Student: The target is the IrrE N-terminal-like domain-containing protein from Thermoanaerobacteraceae, with this sequence: MYSREQIILITKKLTKKYKTNNPLELSECLNVDIIALPLGNIYGFYKYTHRNKQIYVNSDLDYRDKIIVCSHELGHAVLHPRENCPFLKTYTYFGDRLEIEANLFGTYLLIQTINEDFMTYEQILNAFNVAEEIAAYKMI

The starting minibinder is: SILPSEGLTDNEKLLGTVIYLFDLLKKEIEEDGVDKEYVEETIKLIRSVARAAKGDPKVVEAFEKNRKEAIELFNQ

A model of the two together, with the target as the first chain:
Amino acid sequence: MYSREQIILITKKLTKKYKTNNPLELSECLNVDIIALPLGNIYGFYKYTHRNKQIYVNSDLDYRDKIIVCSHELGHAVLHPRENCPFLKTYTYFGDRLEIEANLFGTYLLIQTINEDFMTYEQILNAFNVAEEIAAYKMI
Amino acid sequence: SILPSEGLTDNEKLLGTVIYLFDLLKKEIEEDGVDKEYVEETIKLIRSVARAAKGDPKVVEAFEKNRKEAIELFNQ
């Protein structure tokens, strides 16, 4: 499990190392496959193999929503690369926590470099369902 | 929306994706030497995709048929 401070540090290190906060570019740098499929009402998901980390994104999403979804799923690839946990009954609880951590990852990744013409700070917070006072506190 | 020439419904898209993900899994079983845990976790993930179709009988049927086929292939 990661604290918010640890997630902030991880996103800062990735952005500094690879000179981008774009999750599509970071996925390429981190050897994470992005696969676009018609997923109906599903936005996306992360699938791990012993050979590949894979992000599946709904091909029907516009570019902004693909960035939001890929930022969240990249959080799984970075923070929880081996999601197939053998403790399935406790995994539902960890699944809730893992989703919170992936949303925090996506938030802190995107707010490091904000292009207001693409997405505002408030739009990023709303996309990941993160309370403004929590995110603003950590940016200081 | 109801016209045949318009796009696929959400459930039609999910049906296609469930079948596609199972076809990938079957190929990995045949070609890549995956272990039992990988097969079980992949089926669990595909089940989550199938459940997004909210009990659509075509999706349920396709999921169960392909799950049985994948397990049989792994165990042969």

Tutor: Every structure and binding effect discussed here is a computational prediction, not a measurement.

Student: The first candidate has threonine in place of both Val49 and Ala52 in the binder's second helix. Val49 rests against target Phe45, while Ala52 touches target Ile42 and makes a backbone hydrogen bond to Asn41. Does the pair improve binding, or is it a liability?

Tutor: It's a predicted liability. The binder shifts, with Thr49 hydrogen bonding to the backbone of target Leu39 and Thr52 to that of Asn41. These bonds may not repay the lost nonpolar packing on Phe45 and Ile42, though neither mutation can be blamed alone.

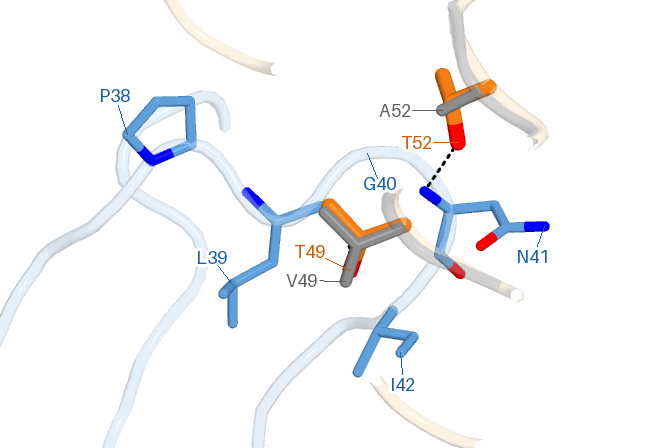
Threonine in place of Val49 and Ala52 near target Leu39 to Ile42, with the old binder overlaid on the new pose, old side chains gray, new ones orange and target residues blue. In every panel, a dashed line is a polar contact in that particular model; the text follows the consensus of the predictions, so the two can differ.

Student: Leu21, in the first helix, contacts target Tyr56. Which direction does binding move with methionine in its place?

Tutor: Downward, in the prediction. Met21 meets target Phe45 instead, and the binder moves. A flexible, unbranched chain probably fits this aromatic patch less snugly.

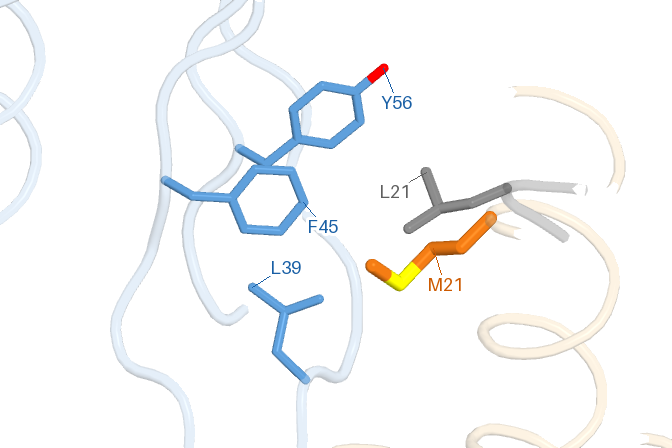
Methionine in place of Leu21, with target Leu39, Phe45 and Tyr56.

Student: Tyr20 lies against target Leu37, and the binder's loop residue Asp32 forms a salt bridge with target Arg51. Should leucine in place of Tyr20, with proline in place of Asp32, bind worse than the parent sequence, our best so far?

Tutor: Yes, it's expected to bind worse. In a shifted pose, Leu20 still reaches Leu37, but Pro32 has no lasting contact. Losing the salt bridge may matter, although the mutations aren't separated.

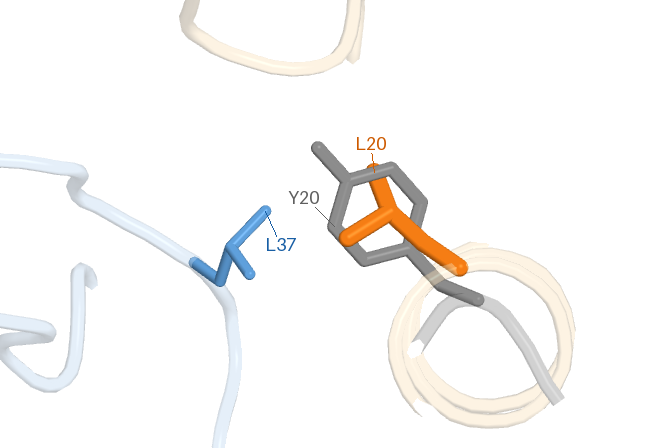
Leucine in place of Tyr20, with target Leu37.

Student: Asp10 sits against target Gly40 and Asn41, and Thr17 touches Leu39 and hydrogen bonds to the backbone of Pro38. Do proline in place of Asp10 and valine in place of Thr17 help or hurt?

Tutor: Together they're predicted to hurt. The binder shifts, Pro10 comes away from the target, and Val17 touches Pro38 with no hydroxyl to bond to it. Either change could be responsible.

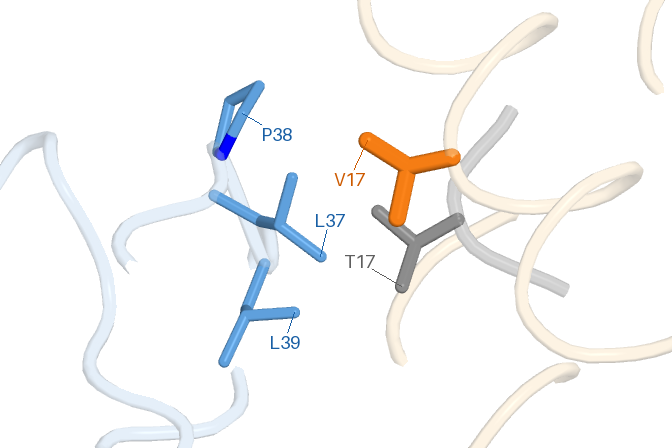
Valine in place of Thr17, with target Leu37, Pro38 and Leu39.

Student: Glu41, in the second helix, only grazes target Asn84. Where does binding go with serine in its place?

Tutor: Upward, as modelled, so this becomes the parent sequence. Ser41 hydrogen bonds to Asn84, suggesting that a short polar side chain suits this spacing better than a long charged one.

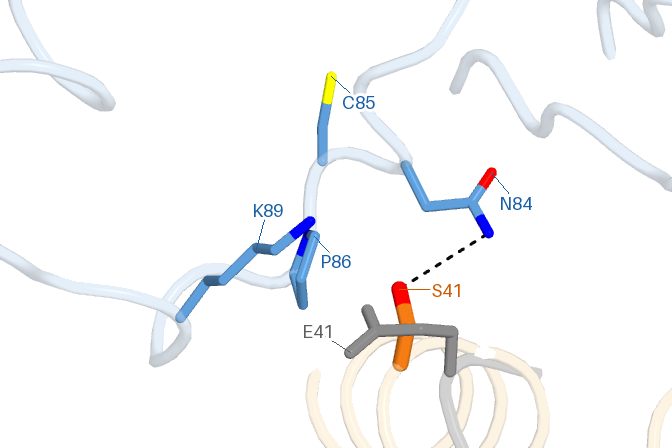
Serine in place of Glu41, with target Asn84, Cys85, Pro86 and Lys89.

Student: Val49 now nestles against target Ile42 and Phe45. Should asparagine in its place bind worse than the parent sequence?

Tutor: Yes, far worse by prediction, and no reliable bound arrangement emerges. An amide would probably give up water here without finding hydrogen bond partners among those hydrophobic side chains.

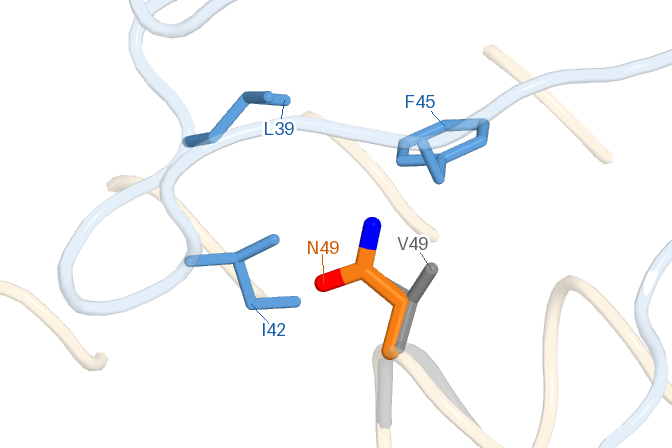
Asparagine in place of Val49, overlaid on the parent's pose, with target Leu39, Ile42 and Phe45.

Student: The binder's Tyr38 hydrogen bonds to target Lys47 and leans on Thr49 and His50. Is tryptophan in its place an improvement or a liability?

Tutor: A large predicted liability. Trp38 contacts target Lys47, Thr49 and Asn84 without the hydrogen bond, and the binder's Asp10 and Lys13 leave target Gly40. The bigger ring may lever the binder out of position.

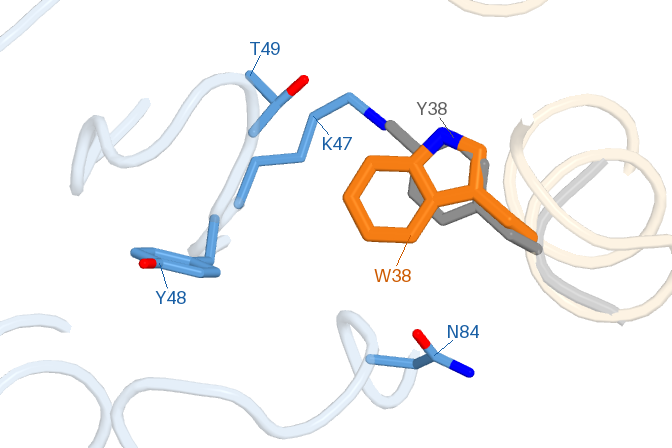
Tryptophan in place of Tyr38, with target Lys47, Tyr48, Thr49 and Asn84.

Student: The binder's Arg47 has no persistent contact with the target. Which way does alanine in its place move binding?

Tutor: Downward, according to the prediction. Ala47 makes no contact either, yet the pose shifts and Asp10 and Lys13 again leave target Gly40. This position's contacts don't explain why.

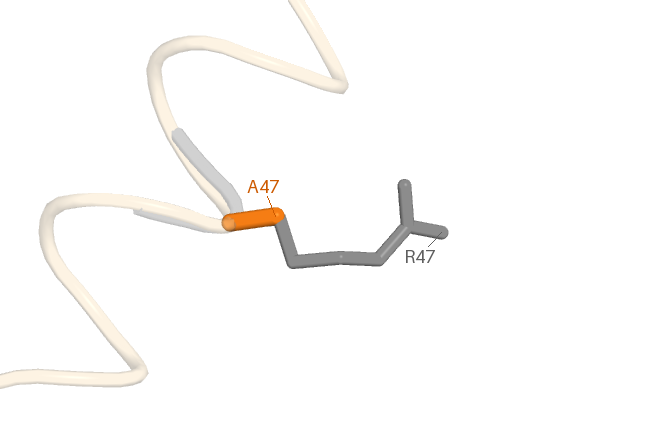
Alanine in place of the binder's Arg47, with no target residue close enough to draw.

Student: Leu21 currently touches target Phe45 and Tyr56. Would asparagine in its place bind worse?

Tutor: Yes, it's computed to be far worse, with no dependable placement on the target. Those aromatic rings seem to need a well-fitting hydrophobic partner.

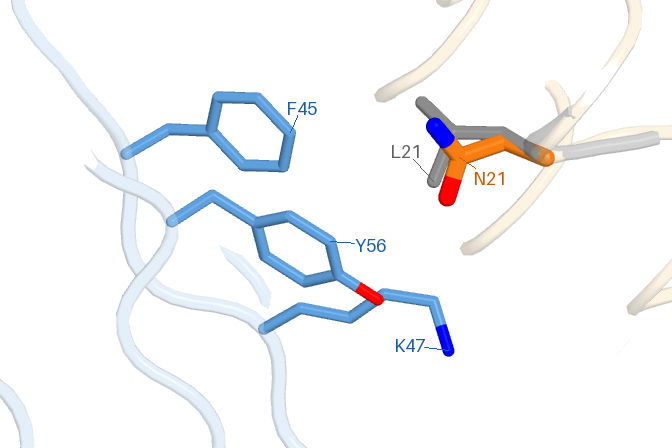
Asparagine in place of Leu21, overlaid on the parent's pose, with target Phe45, Lys47 and Tyr56.

Student: What about proline in place of Asp10 alone, where the aspartate meets target Gly40 and Asn41? Does it help or hurt?

Tutor: It's predicted to hurt. The binder adopts a different pose, with Pro10 off the target. Proline can sit comfortably near the start of a helix, so the lost contact with that target loop is a plausible cause.

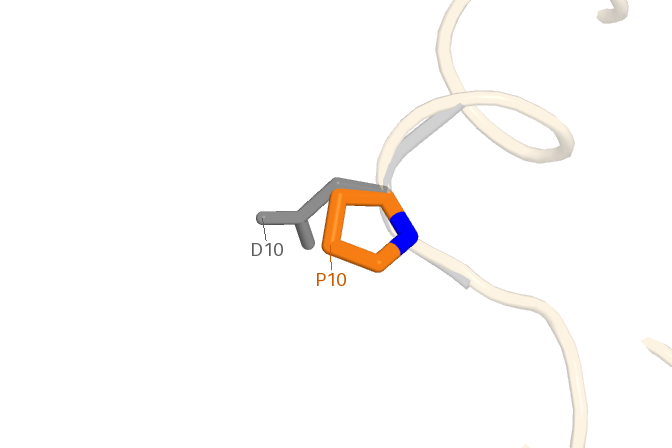
Proline in place of Asp10, with no target residue close enough to draw.

Student: The binder's Thr42 just brushes target Lys47 and Asn84, and Val49 contacts target Ile42 and Phe45. Which direction does binding move with glutamine in place of Thr42 and isoleucine in place of Val49?

Tutor: Upward in the model, and both carry forward. Gln42 hydrogen bonds to target Lys47 and the backbone of Tyr48, while Ile49 keeps valine's partners. The binder's Glu28 and Asp32 pick up target His50, though Thr17 and Tyr38 lose their hydrogen bonds. Longer polar reach and fuller hydrophobic packing could both contribute.

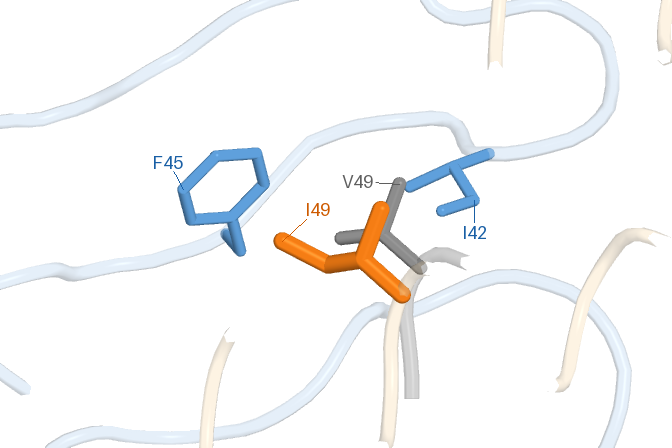
Isoleucine in place of Val49, with target Ile42 and Phe45.

Student: Glu28, in the first helix, now rests on target His50. Should glycine in its place bind worse than the new parent sequence?

Tutor: Yes, far worse, the prediction says. Gly28 has no steady contact, and the shifted binder loses its hold on target Gly40 and Asn41. Glycine may loosen the helix as well as removing a side chain.

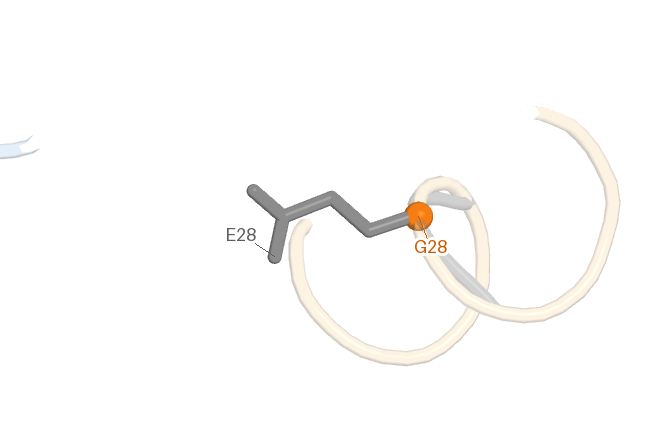
Glycine in place of Glu28, with no target residue close enough to draw.

Student: Tyr38 lies against target Tyr48 and Thr49, while Ser41 now only skims Tyr48 and Asn84. Do glutamine in place of Tyr38 and leucine in place of Ser41 improve binding?

Tutor: No, they're a predicted liability. The pose shifts, Gln38 hardly reaches target Asn84, and Leu41 only grazes Pro86 and Leu88. Neither appears to make up for the ring's packing, but their effects can't be separated.

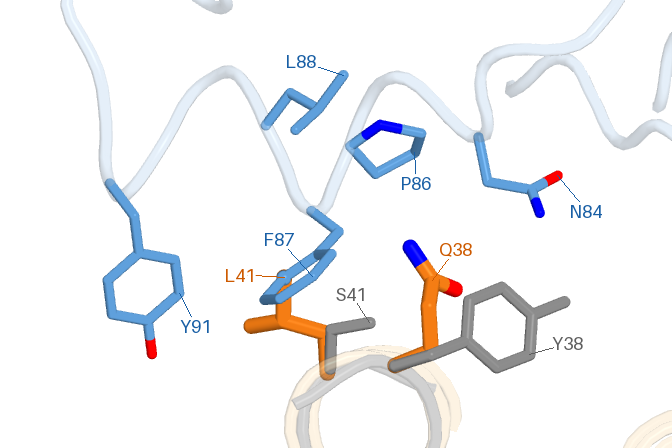
Glutamine in place of Tyr38 and leucine in place of Ser41, with target Asn84, Pro86, Phe87 and Leu88.

Student: Where does binding go with aspartate in place of Glu28, the residue touching target His50?

Tutor: Nowhere; predicted binding stays about flat, and the parent sequence stands. Asp28 only brushes target Arg51, so the His50 contact looks dispensable. Glycine's cost may come more from flexibility or lost charge.

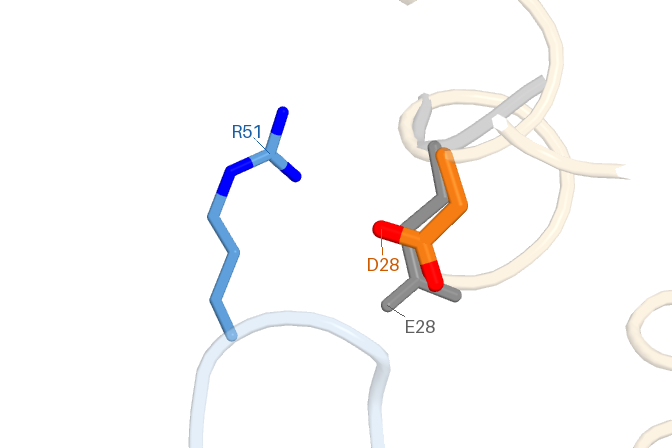
Aspartate in place of Glu28, with target Arg51.

Student: In this parent sequence, Leu21 touches target Lys47 as well as Phe45 and Tyr56. Should asparagine in its place bind worse here?

Tutor: Yes, again far worse in the prediction. The binder shifts, and Asn21 scarcely meets those residues. The mutations gained since evidently don't compensate for losing this hydrophobic anchor.

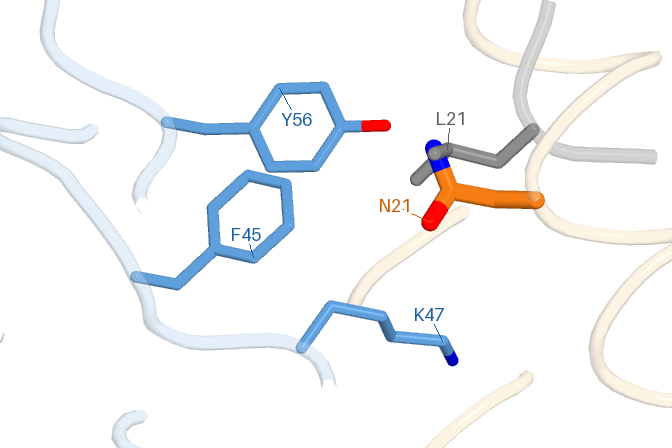
Asparagine in place of Leu21, with target Phe45, Lys47 and Tyr56.

Student: Is tyrosine in place of Glu28, against target His50, a gain or a liability?

Tutor: A liability, as computed, even though Tyr28 spreads over target Thr49, His50 and Arg51. The added contacts don't explain that. Since aspartate is tolerated and glycine isn't, negative charge near Arg51 may count for more than contact area.

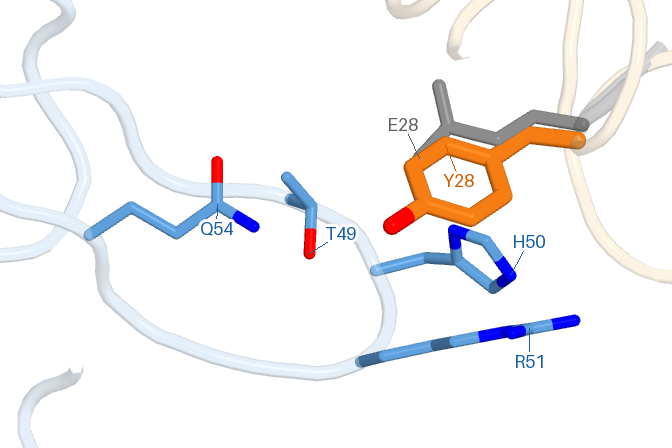
Tyrosine in place of Glu28, with target Thr49, His50, Arg51 and Gln54.

Student: Tyr38 contacts target Tyr48 and Thr49, and Ala52 touches target Ile42 and Phe87, with its backbone bonded to Asn41. Which way does binding move with glutamate in place of Tyr38 and phenylalanine in place of Ala52?

Tutor: Downward, by prediction. Phe52 keeps the backbone bond and meets target Asn41, Ile42 and Leu88, but Glu38 merely grazes His50. The binder's Asp32 loses its bonds to His50 and Arg51, and Gln42 its bond to Tyr48. Those losses may outweigh the new packing, whichever mutation causes them.

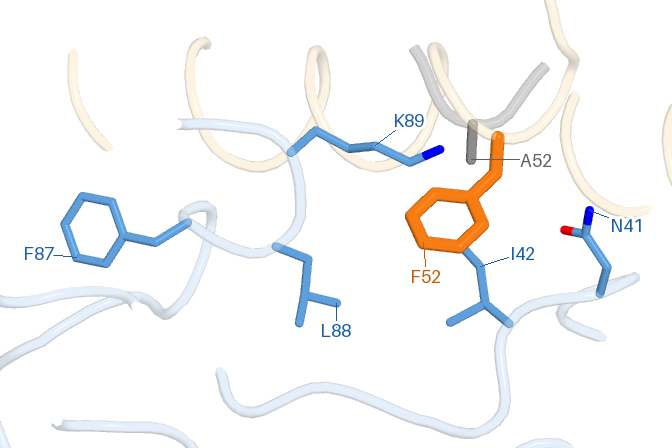
Phenylalanine in place of Ala52, with target Asn41, Ile42, Phe87 and Leu88.

Student: Gly16, in the first helix, has no regular contact with the target. Should asparagine in its place bind worse than the parent sequence?

Tutor: No, it should bind better according to the model, and it's carried forward. Asn16 has no steady contact either, but the binder's Ile2 and Leu3 settle on target Leu37, with Leu3 also reaching Pro38. The effect seems indirect, perhaps through a steadier helix positioning the N-terminal loop.

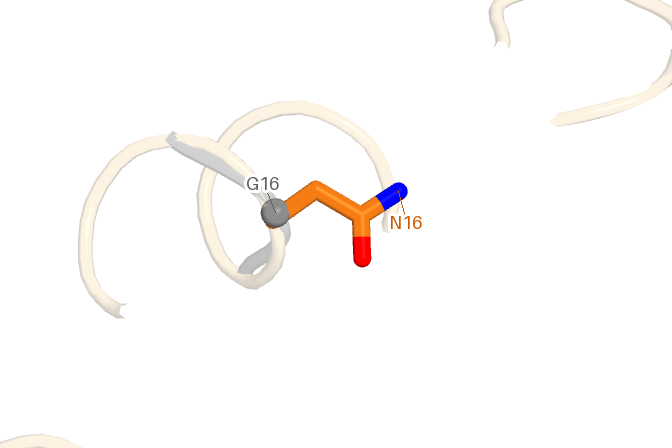
Asparagine in place of Gly16, with no target residue close enough to draw.

Student: Leu14 touches target Ile42, and Tyr38 touches target Thr49. Do histidine in place of Leu14 and serine in place of Tyr38 help or hurt?

Tutor: They're predicted to hurt badly. His14 meets target Pro38 and hydrogen bonds to the backbone of Gly40, while Ser38 barely reaches Asn84. The binder shifts, and its N-terminal loop leaves Pro38. Lost packing on either helix could be the cause.

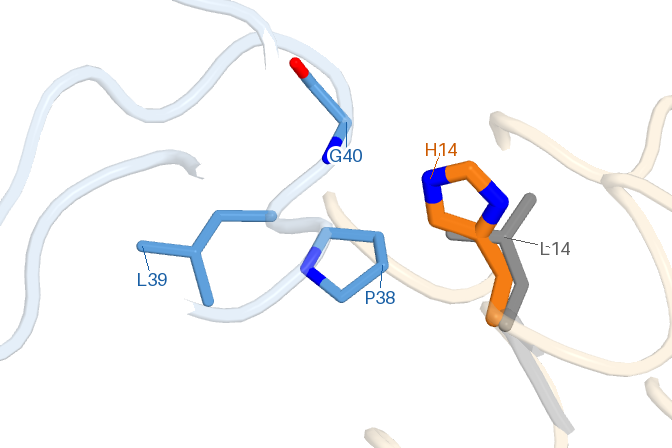
Histidine in place of Leu14, with target Pro38, Leu39 and Gly40.

Student: Which design comes out best overall?

Tutor: The one with asparagine in place of Gly16, serine in place of Glu41, glutamine in place of Thr42 and isoleucine in place of Val49. It's predicted to bind far better than the start, with a confidently modelled interface.

Its sequence is: SILPSEGLTDNEKLLNTVIYLFDLLKKEIEEDGVDKEYVESQIKLIRSIARAAKGDPKVVEAFEKNRKEAIELFNQ

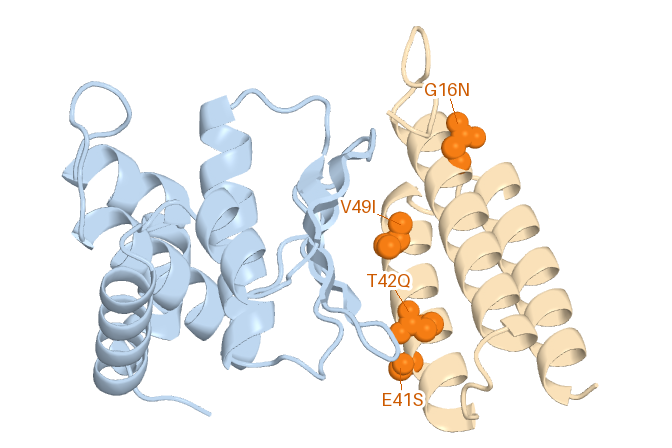
The final complex, with the target pale blue, the binder pale orange and side chains that differ from the start as orange spheres.

Student: So what does this target want from a binder?

Tutor: The predictions favor a hydrophobic center, with the binder's Leu14, Leu21, Leu45 and Ile49 covering target Ile42, Phe45 and Tyr56. The evidence is strongest at positions 21 and 49, where branched nonpolar side chains do best. Alongside, the binder's Ile2, Leu3 and Tyr20 cover target Leu37, and Ala52 fits against Ile42.

Around that center, they favor polar side chains of suitable length: Asp10 by target Gly40 and Asn41, Lys13 paired with target Asp60, a small serine at 41, Gln42 reaching target Lys47 and Tyr48, and an acidic residue at 28. Tyrosine remains the choice at 38, since every candidate replacing it fares worse, though only tryptophan is tested alone.

They argue against polar residues in the center, proline at 10, glycine at 16 or 28, and extra bulk at 28 or 38. Even binder positions without target contacts, such as 16 and 47, can change predicted binding.